Q: The target is a DUF1569 domain-containing protein from Polaribacter: MTKFNQLRKPIISWVDFLNFDEVRAKLSTLKVDNAPVFGKMNSQQMIEHLSAVTQIANGNWKVDAFVSDDKMARRRPFLNTENELQMGFKASFLSEEPNDLKFTSIDAAIDDLINQIQVFVKVFTDDKNRIIVHPFFGELDFDYWKKFQVKHFTHHFKQFGLV

The starting design is a 92-residue minibinder: SAEAEALAEVEAAAAEAARYGEDFFLSDGVSPEIIEQGVDPRDPEDIVSFFLFLLLFNDPSFDPKNMFNERNLRLLLRFIREAIEAYRRARR

Here is the predicted structure of the unmutated complex.
């Protein structure tokens, strides 16, 4: 029934970013010159971006919240939904300048990403009450950070056809 | 400073977008799912924070350790202005 299909939410292949073997296996299929389905990142820029955001999640990079937490508290329920993060809005004017890569190879970038995820897990298992600020969603505990990271990894894996 | 000037222009653009309310976010340039993410379309701070979120998680050059540098603010300003132009075009 075409009308009923239009009312159904899409089925999403969520990325379990805590499955390190699967994350490495999928990312290792990428070459630096693979074209993204959307946005402006090349594949290594995408991997290094996931690592940077994971460094916010594990507390290594402290960032300021964009607005007060009472405004961000209204946003946190989205993380419990089965909706994807907002896909790119008018990607044509995203960065026009070359980005400096931190690592000399995709494999080195993948190694760093896996290490940052391991630090993320350790930070929260060492202190189960830890709160780390997300710049858009505000004060998040481990469960909410995991929910965000699932959506974020899924967004970028789709960007390169990995899911 | 150049950063202060850029921020003032961002705030002015966000205030303009806020005056359009929900209609701004229903135009061709913005997904209605922003409302489901708890963003208030009449609050300029929420508008700024939403566009910052889009840049942080989609632009490879966006530095999360220094989000309010002049370069990022100029990108944000372009983003908001493009959305305003898309809104105005849709209403013609």

How does it sit?

A: Binder helix 4 lies against the target's F66, F89 and a patch around F136, while acidic binder residues pair with the target's K71, R74 and R75. Neighboring loops and helices extend the interface. All structures and outcomes here are computed, not measured, with binding changes reflecting how a structure prediction model rates each variant's interface.

Q: The first round is G38L. What happens?

A: G38, in binder helix 3, only grazes the target's R74 and R75. The substitution is predicted to boost binding greatly, and this becomes the working design. Leucine nestles against target R75, F78, M87, F136 and F137, and its backbone hydrogen-bonds to R75. Binder F24, F25 and D28 also gain contact with target F89. The leucine probably fills a greasy hollow that glycine leaves empty.

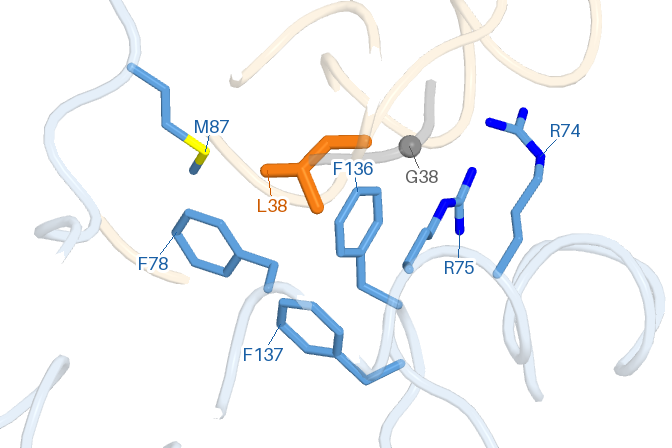
G38L near target R75, F78, M87, F136 and F137, with the old side chain gray, the new one orange and target residues blue. Dashes in these pictures mark polar contacts in a single prediction; the text follows the consensus of the predictions, so the two can differ.

Q: What about R78N, in helix 5?

A: The arginine touches target F93 and forms a salt bridge with target E96. Predicted binding is essentially unchanged, so R78 stays. Asparagine keeps the F93 contact without the bridge, suggesting that this charge pair adds little.

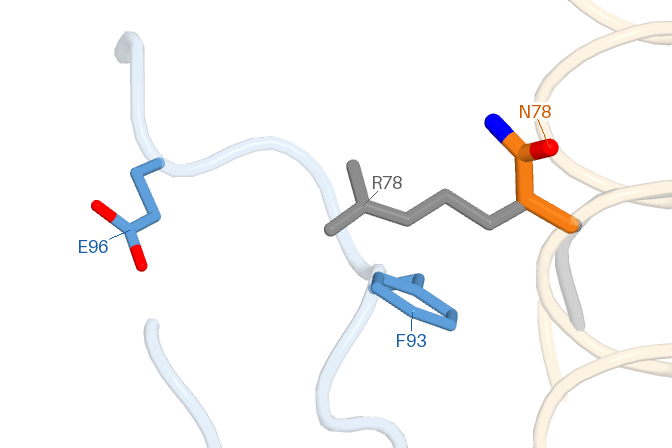
R78N beside target F93 and E96.

Q: And Q37M, in helix 3?

A: The glutamine rests against target F78. Predicted affinity is about the same, and the substitution is set aside. Methionine reaches target P77 and T81 as well, but the wider contact apparently brings no net benefit.

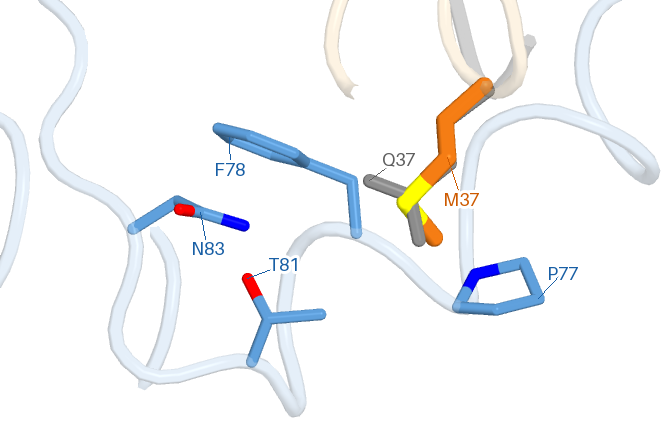
Q37M with target P77, F78, T81 and N83.

Q: What does L55I do in helix 4?

A: The leucine just brushes target L94. Predicted binding holds level, leaving the working design as it is. Isoleucine makes no consistent target contact, so this position seems peripheral.

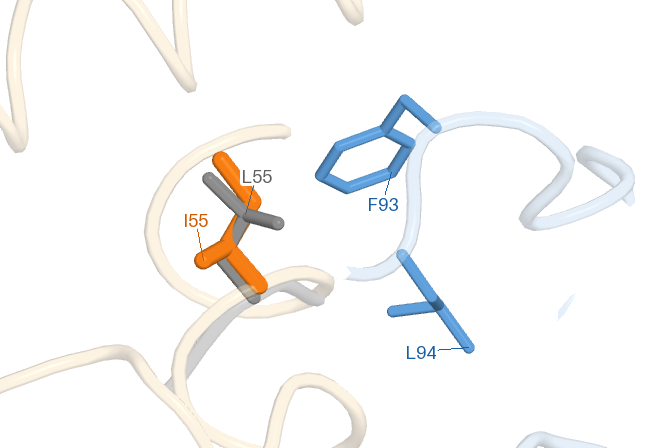
L55I near target F93 and L94.

Q: How about P60F, in the loop after helix 4?

A: The proline lies against target M41 and Q45, with a backbone hydrogen bond to target N99. The variant is expected to bind about equally well and is not kept. Phenylalanine meets target L94 instead, while binder D59 loses its contact there, so gains and losses may cancel.

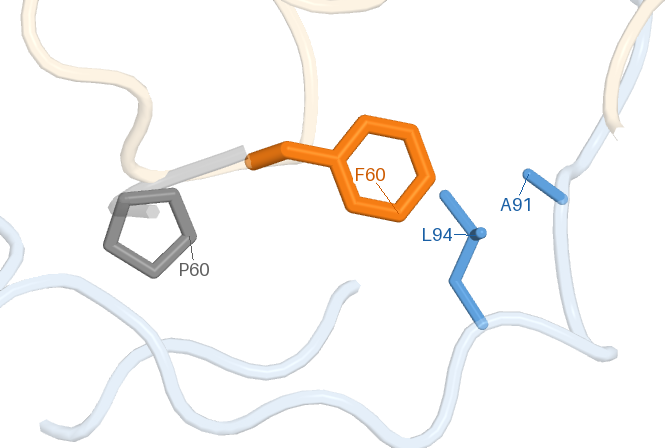
P60F near target A91 and L94, with the old binder laid onto the new pose.

Q: What if helix 3 takes both E33I and L38A?

A: Binder E33 hydrogen-bonds to target N83, and L38 occupies the hollow beside target F78. Predicted affinity is far lower, and both are dropped. Isoleucine touches N83 without the hydrogen bond, and alanine retains only the backbone bond to target R75. Emptying the hollow is the likely cause, given the first round, though E33I may contribute.

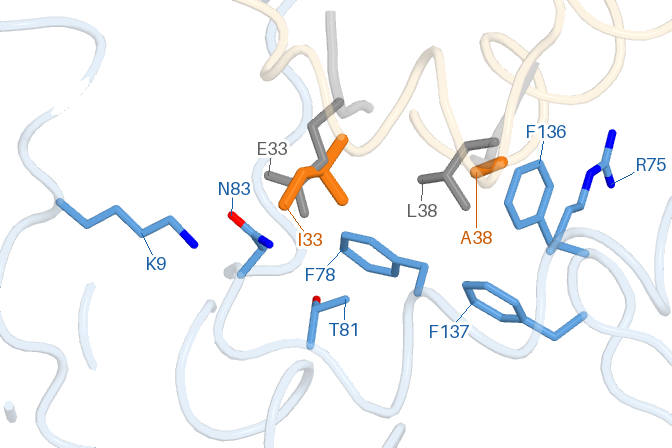
L38A and E33I with target R75, F78, N83, F136 and F137.

Q: How does F57S fare, in helix 4?

A: The ring contacts target V53, H134, F148 and H152, and the backbone hydrogen-bonds to target H156. Predicted binding hardly moves, and F57 stays. Serine preserves only the backbone bond. The contacts do not explain why losing so much packing is tolerated.

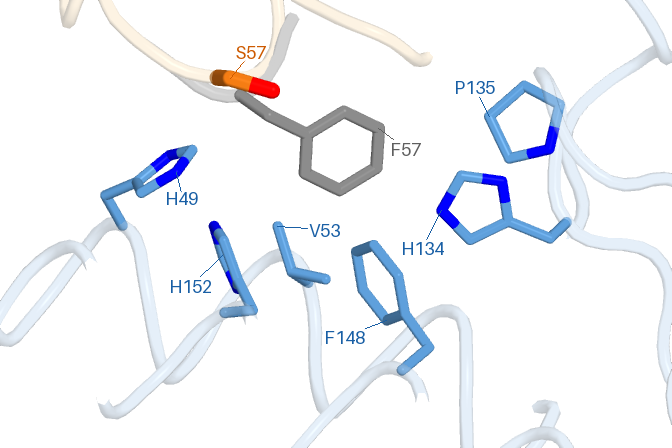
F57S among target V53, H134, F148 and H152.

Q: And F53P, one helical turn away?

A: This ring sits among target L85, M87, H134, F136, F137 and F148. The substitution is predicted to diminish binding sharply and is discarded. Proline touches only F136, and binder F24, L38 and S49 lose some packing too. Proline lacks the backbone hydrogen that a helix uses for bonding, so distortion of helix 4 may matter more than the missing ring.

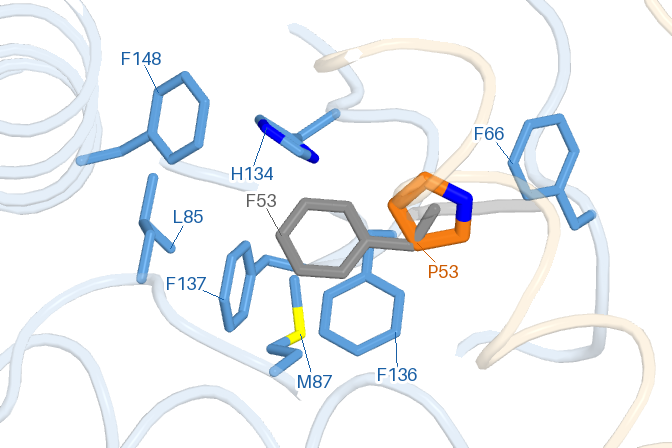
F53P among target L85, M87, H134, F136, F137 and F148.

Q: What comes of reversing a charge in helix 5 with E82R?

A: The glutamate leans on target F93. Predicted affinity is similar, so E82 remains. Arginine keeps that contact and adds a salt bridge to target E96, while binder D28 gains a backbone hydrogen bond with target F89. Again, pairing with E96 seems to count for little, perhaps because water competes for the charges.

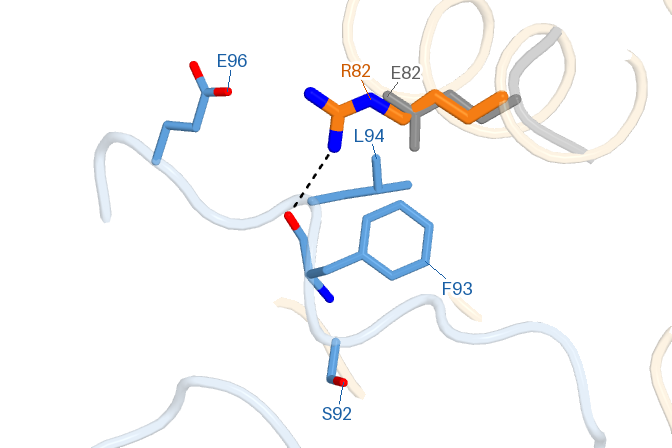
E82R beside target S92, F93, L94 and E96.

Q: What about the loop substitution S61Q?

A: The serine touches target P98. Predicted binding is effectively unchanged, and the working design stands. Glutamine hydrogen-bonds to the P98 backbone and contacts target N99, but ordering a longer, flexible side chain may offset that gain.

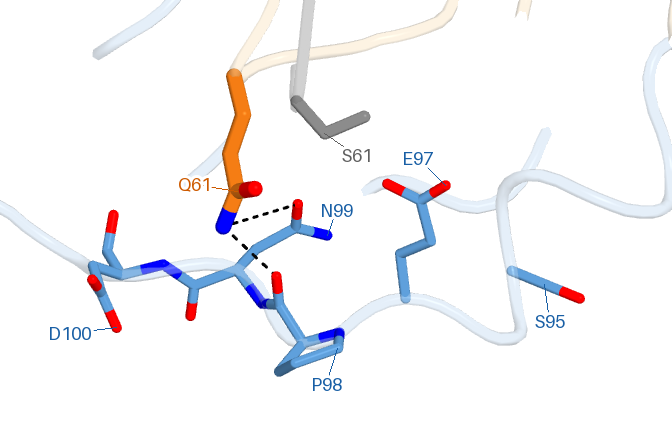
S61Q near target S95, E97, P98 and N99.

Q: Suppose L38E and F53L come together?

A: Both original side chains contact target M87, F136 and F137, among others. This variant is expected to be a much weaker binder, and neither substitution is kept. Glutamate touches only target F78, the new leucine only F136, and binder F24 and F25 lose target F89. A charge probably suits the greasy hollow poorly, although this round cannot separate the two effects.

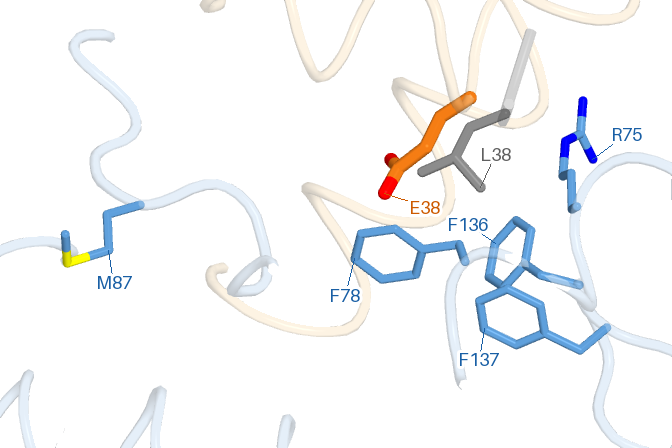
L38E with target R75, F78, M87, F136 and F137.

Q: And L52R with F53A, both in helix 4?

A: L52 rests on target F66, and F53 spans the patch around target F136. Predicted binding is improved, so both join G38L in the working design. Arginine still lies against F66, while alanine touches only F136. Binder F57 gains target M87 and loses H152, and the backbone of binder F62 now hydrogen-bonds to target N99. Unlike proline, alanine favors a helix, and it may let the interface resettle. Neither substitution can be credited alone.

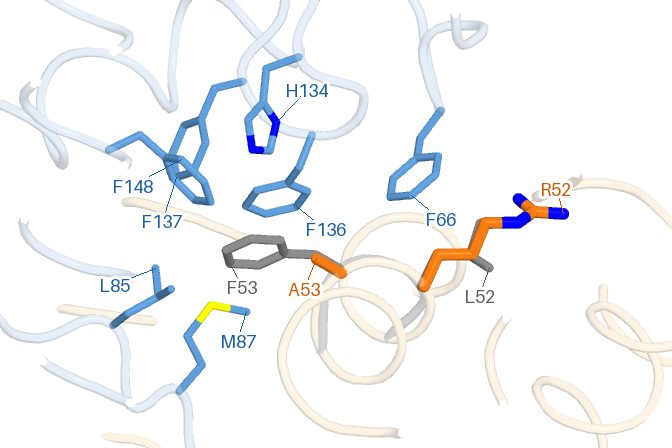
F53A and L52R near target F66, M87, H134, F136 and F137.

Q: What does F51D do in the same helix?

A: The phenylalanine lies against target F89. Predicted affinity is much lower, so F51 is retained. The variant's placement is too uncertain to describe new contacts. Plausibly, aspartate removes aromatic packing and puts a charge where shedding water is costly.

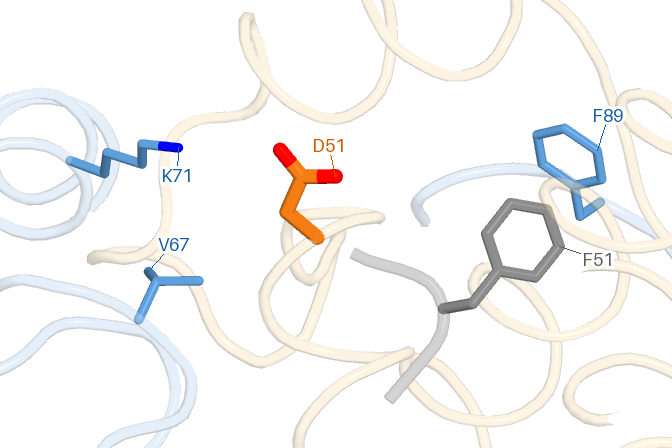
F51D with target V67, K71 and F89, the variant laid onto the earlier design's pose.

Q: How do the loop substitutions P60L and K65F fare?

A: P60 now contacts target M41, Q45 and P98 and bonds through its backbone to target N99, while K65 lies on target W61. Predicted binding is reduced, and the pair is dropped. Phenylalanine keeps the W61 contact, but leucine only skims target K40, M41, P98 and N99. The loop may lose its grip, though P60F was tolerated in the earlier working design and K65F could be responsible.

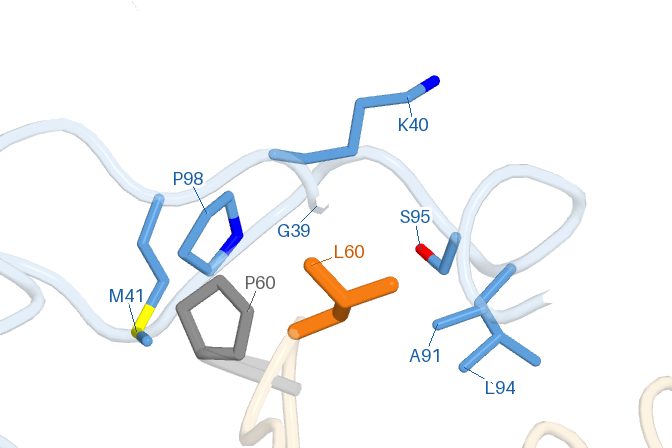
P60L near target K40, M41, L94 and P98.

Q: What about R52Y together with F79I?

A: R52 contacts target F66, and F79, in helix 5, touches target F89 and F93. The pair is predicted to diminish binding and is not carried forward. Tyrosine keeps F66 and adds target P135, whereas isoleucine holds only F93. Binder F24 also loses F89. Thinner packing around that ring is a plausible cause, but removing the arginine may matter too.

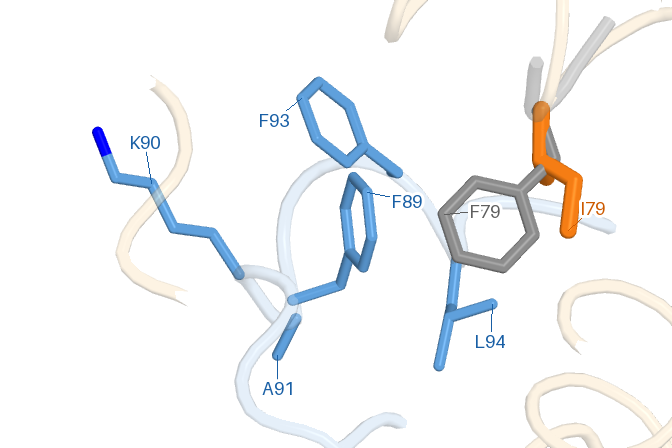
F79I beside target F89, F93 and L94.

Q: And F50N, in helix 4?

A: The ring presses against target M87 and F89. Predicted binding is greatly reduced, so F50 stays. Asparagine scarcely reaches target M87 and F136, binder V30 loses F89, and binder P60 loses some of its contacts. A small polar side chain probably cannot replace the ring in this hydrophobic cluster.

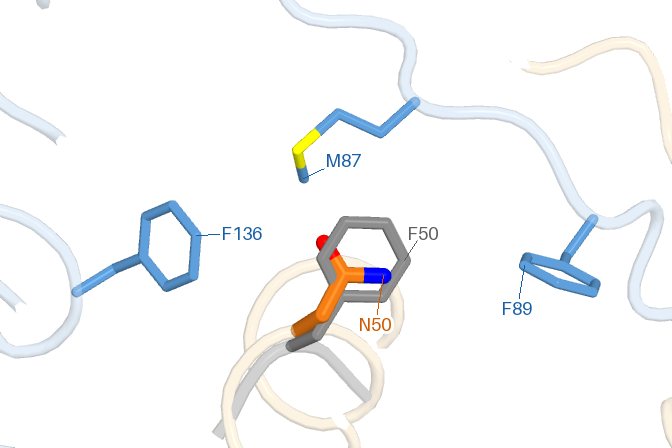
F50N with target M87, F89 and F136.

Q: Which design ranks best overall?

A: The one carrying G38L, L52R and F53A, with a confidently modelled interface and far higher predicted affinity than the start: SAEAEALAEVEAAAAEAARYGEDFFLSDGVSPEIIEQLVDPRDPEDIVSFFRALLLFNDPSFDPKNMFNERNLRLLLRFIREAIEAYRRARR

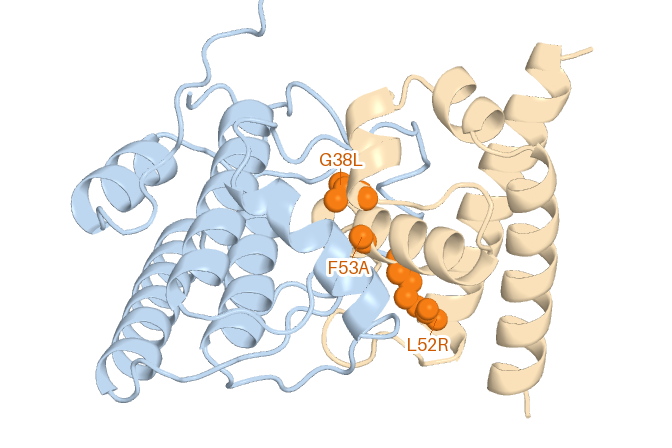
The whole final complex, with the target pale blue, the binder pale orange and the side chains from G38L, L52R and F53A as orange spheres.

Q: What does this target want from a binder?

A: The predictions favor hydrophobic packing in two places. One is the hollow lined by target F78, M87, F136 and F137, which suits leucine at binder position 38. The other surrounds target F89 and suits phenylalanine at binder positions 50 and 51, and possibly 79. Binder R52 and A53 are favored as a pair, while the ring of binder F57 and salt bridges to target E96 appear dispensable where tested. The predictions argue against tiny or acidic residues at binder position 38, small polar or charged ones at 50 and 51, and proline at 53, within helix 4.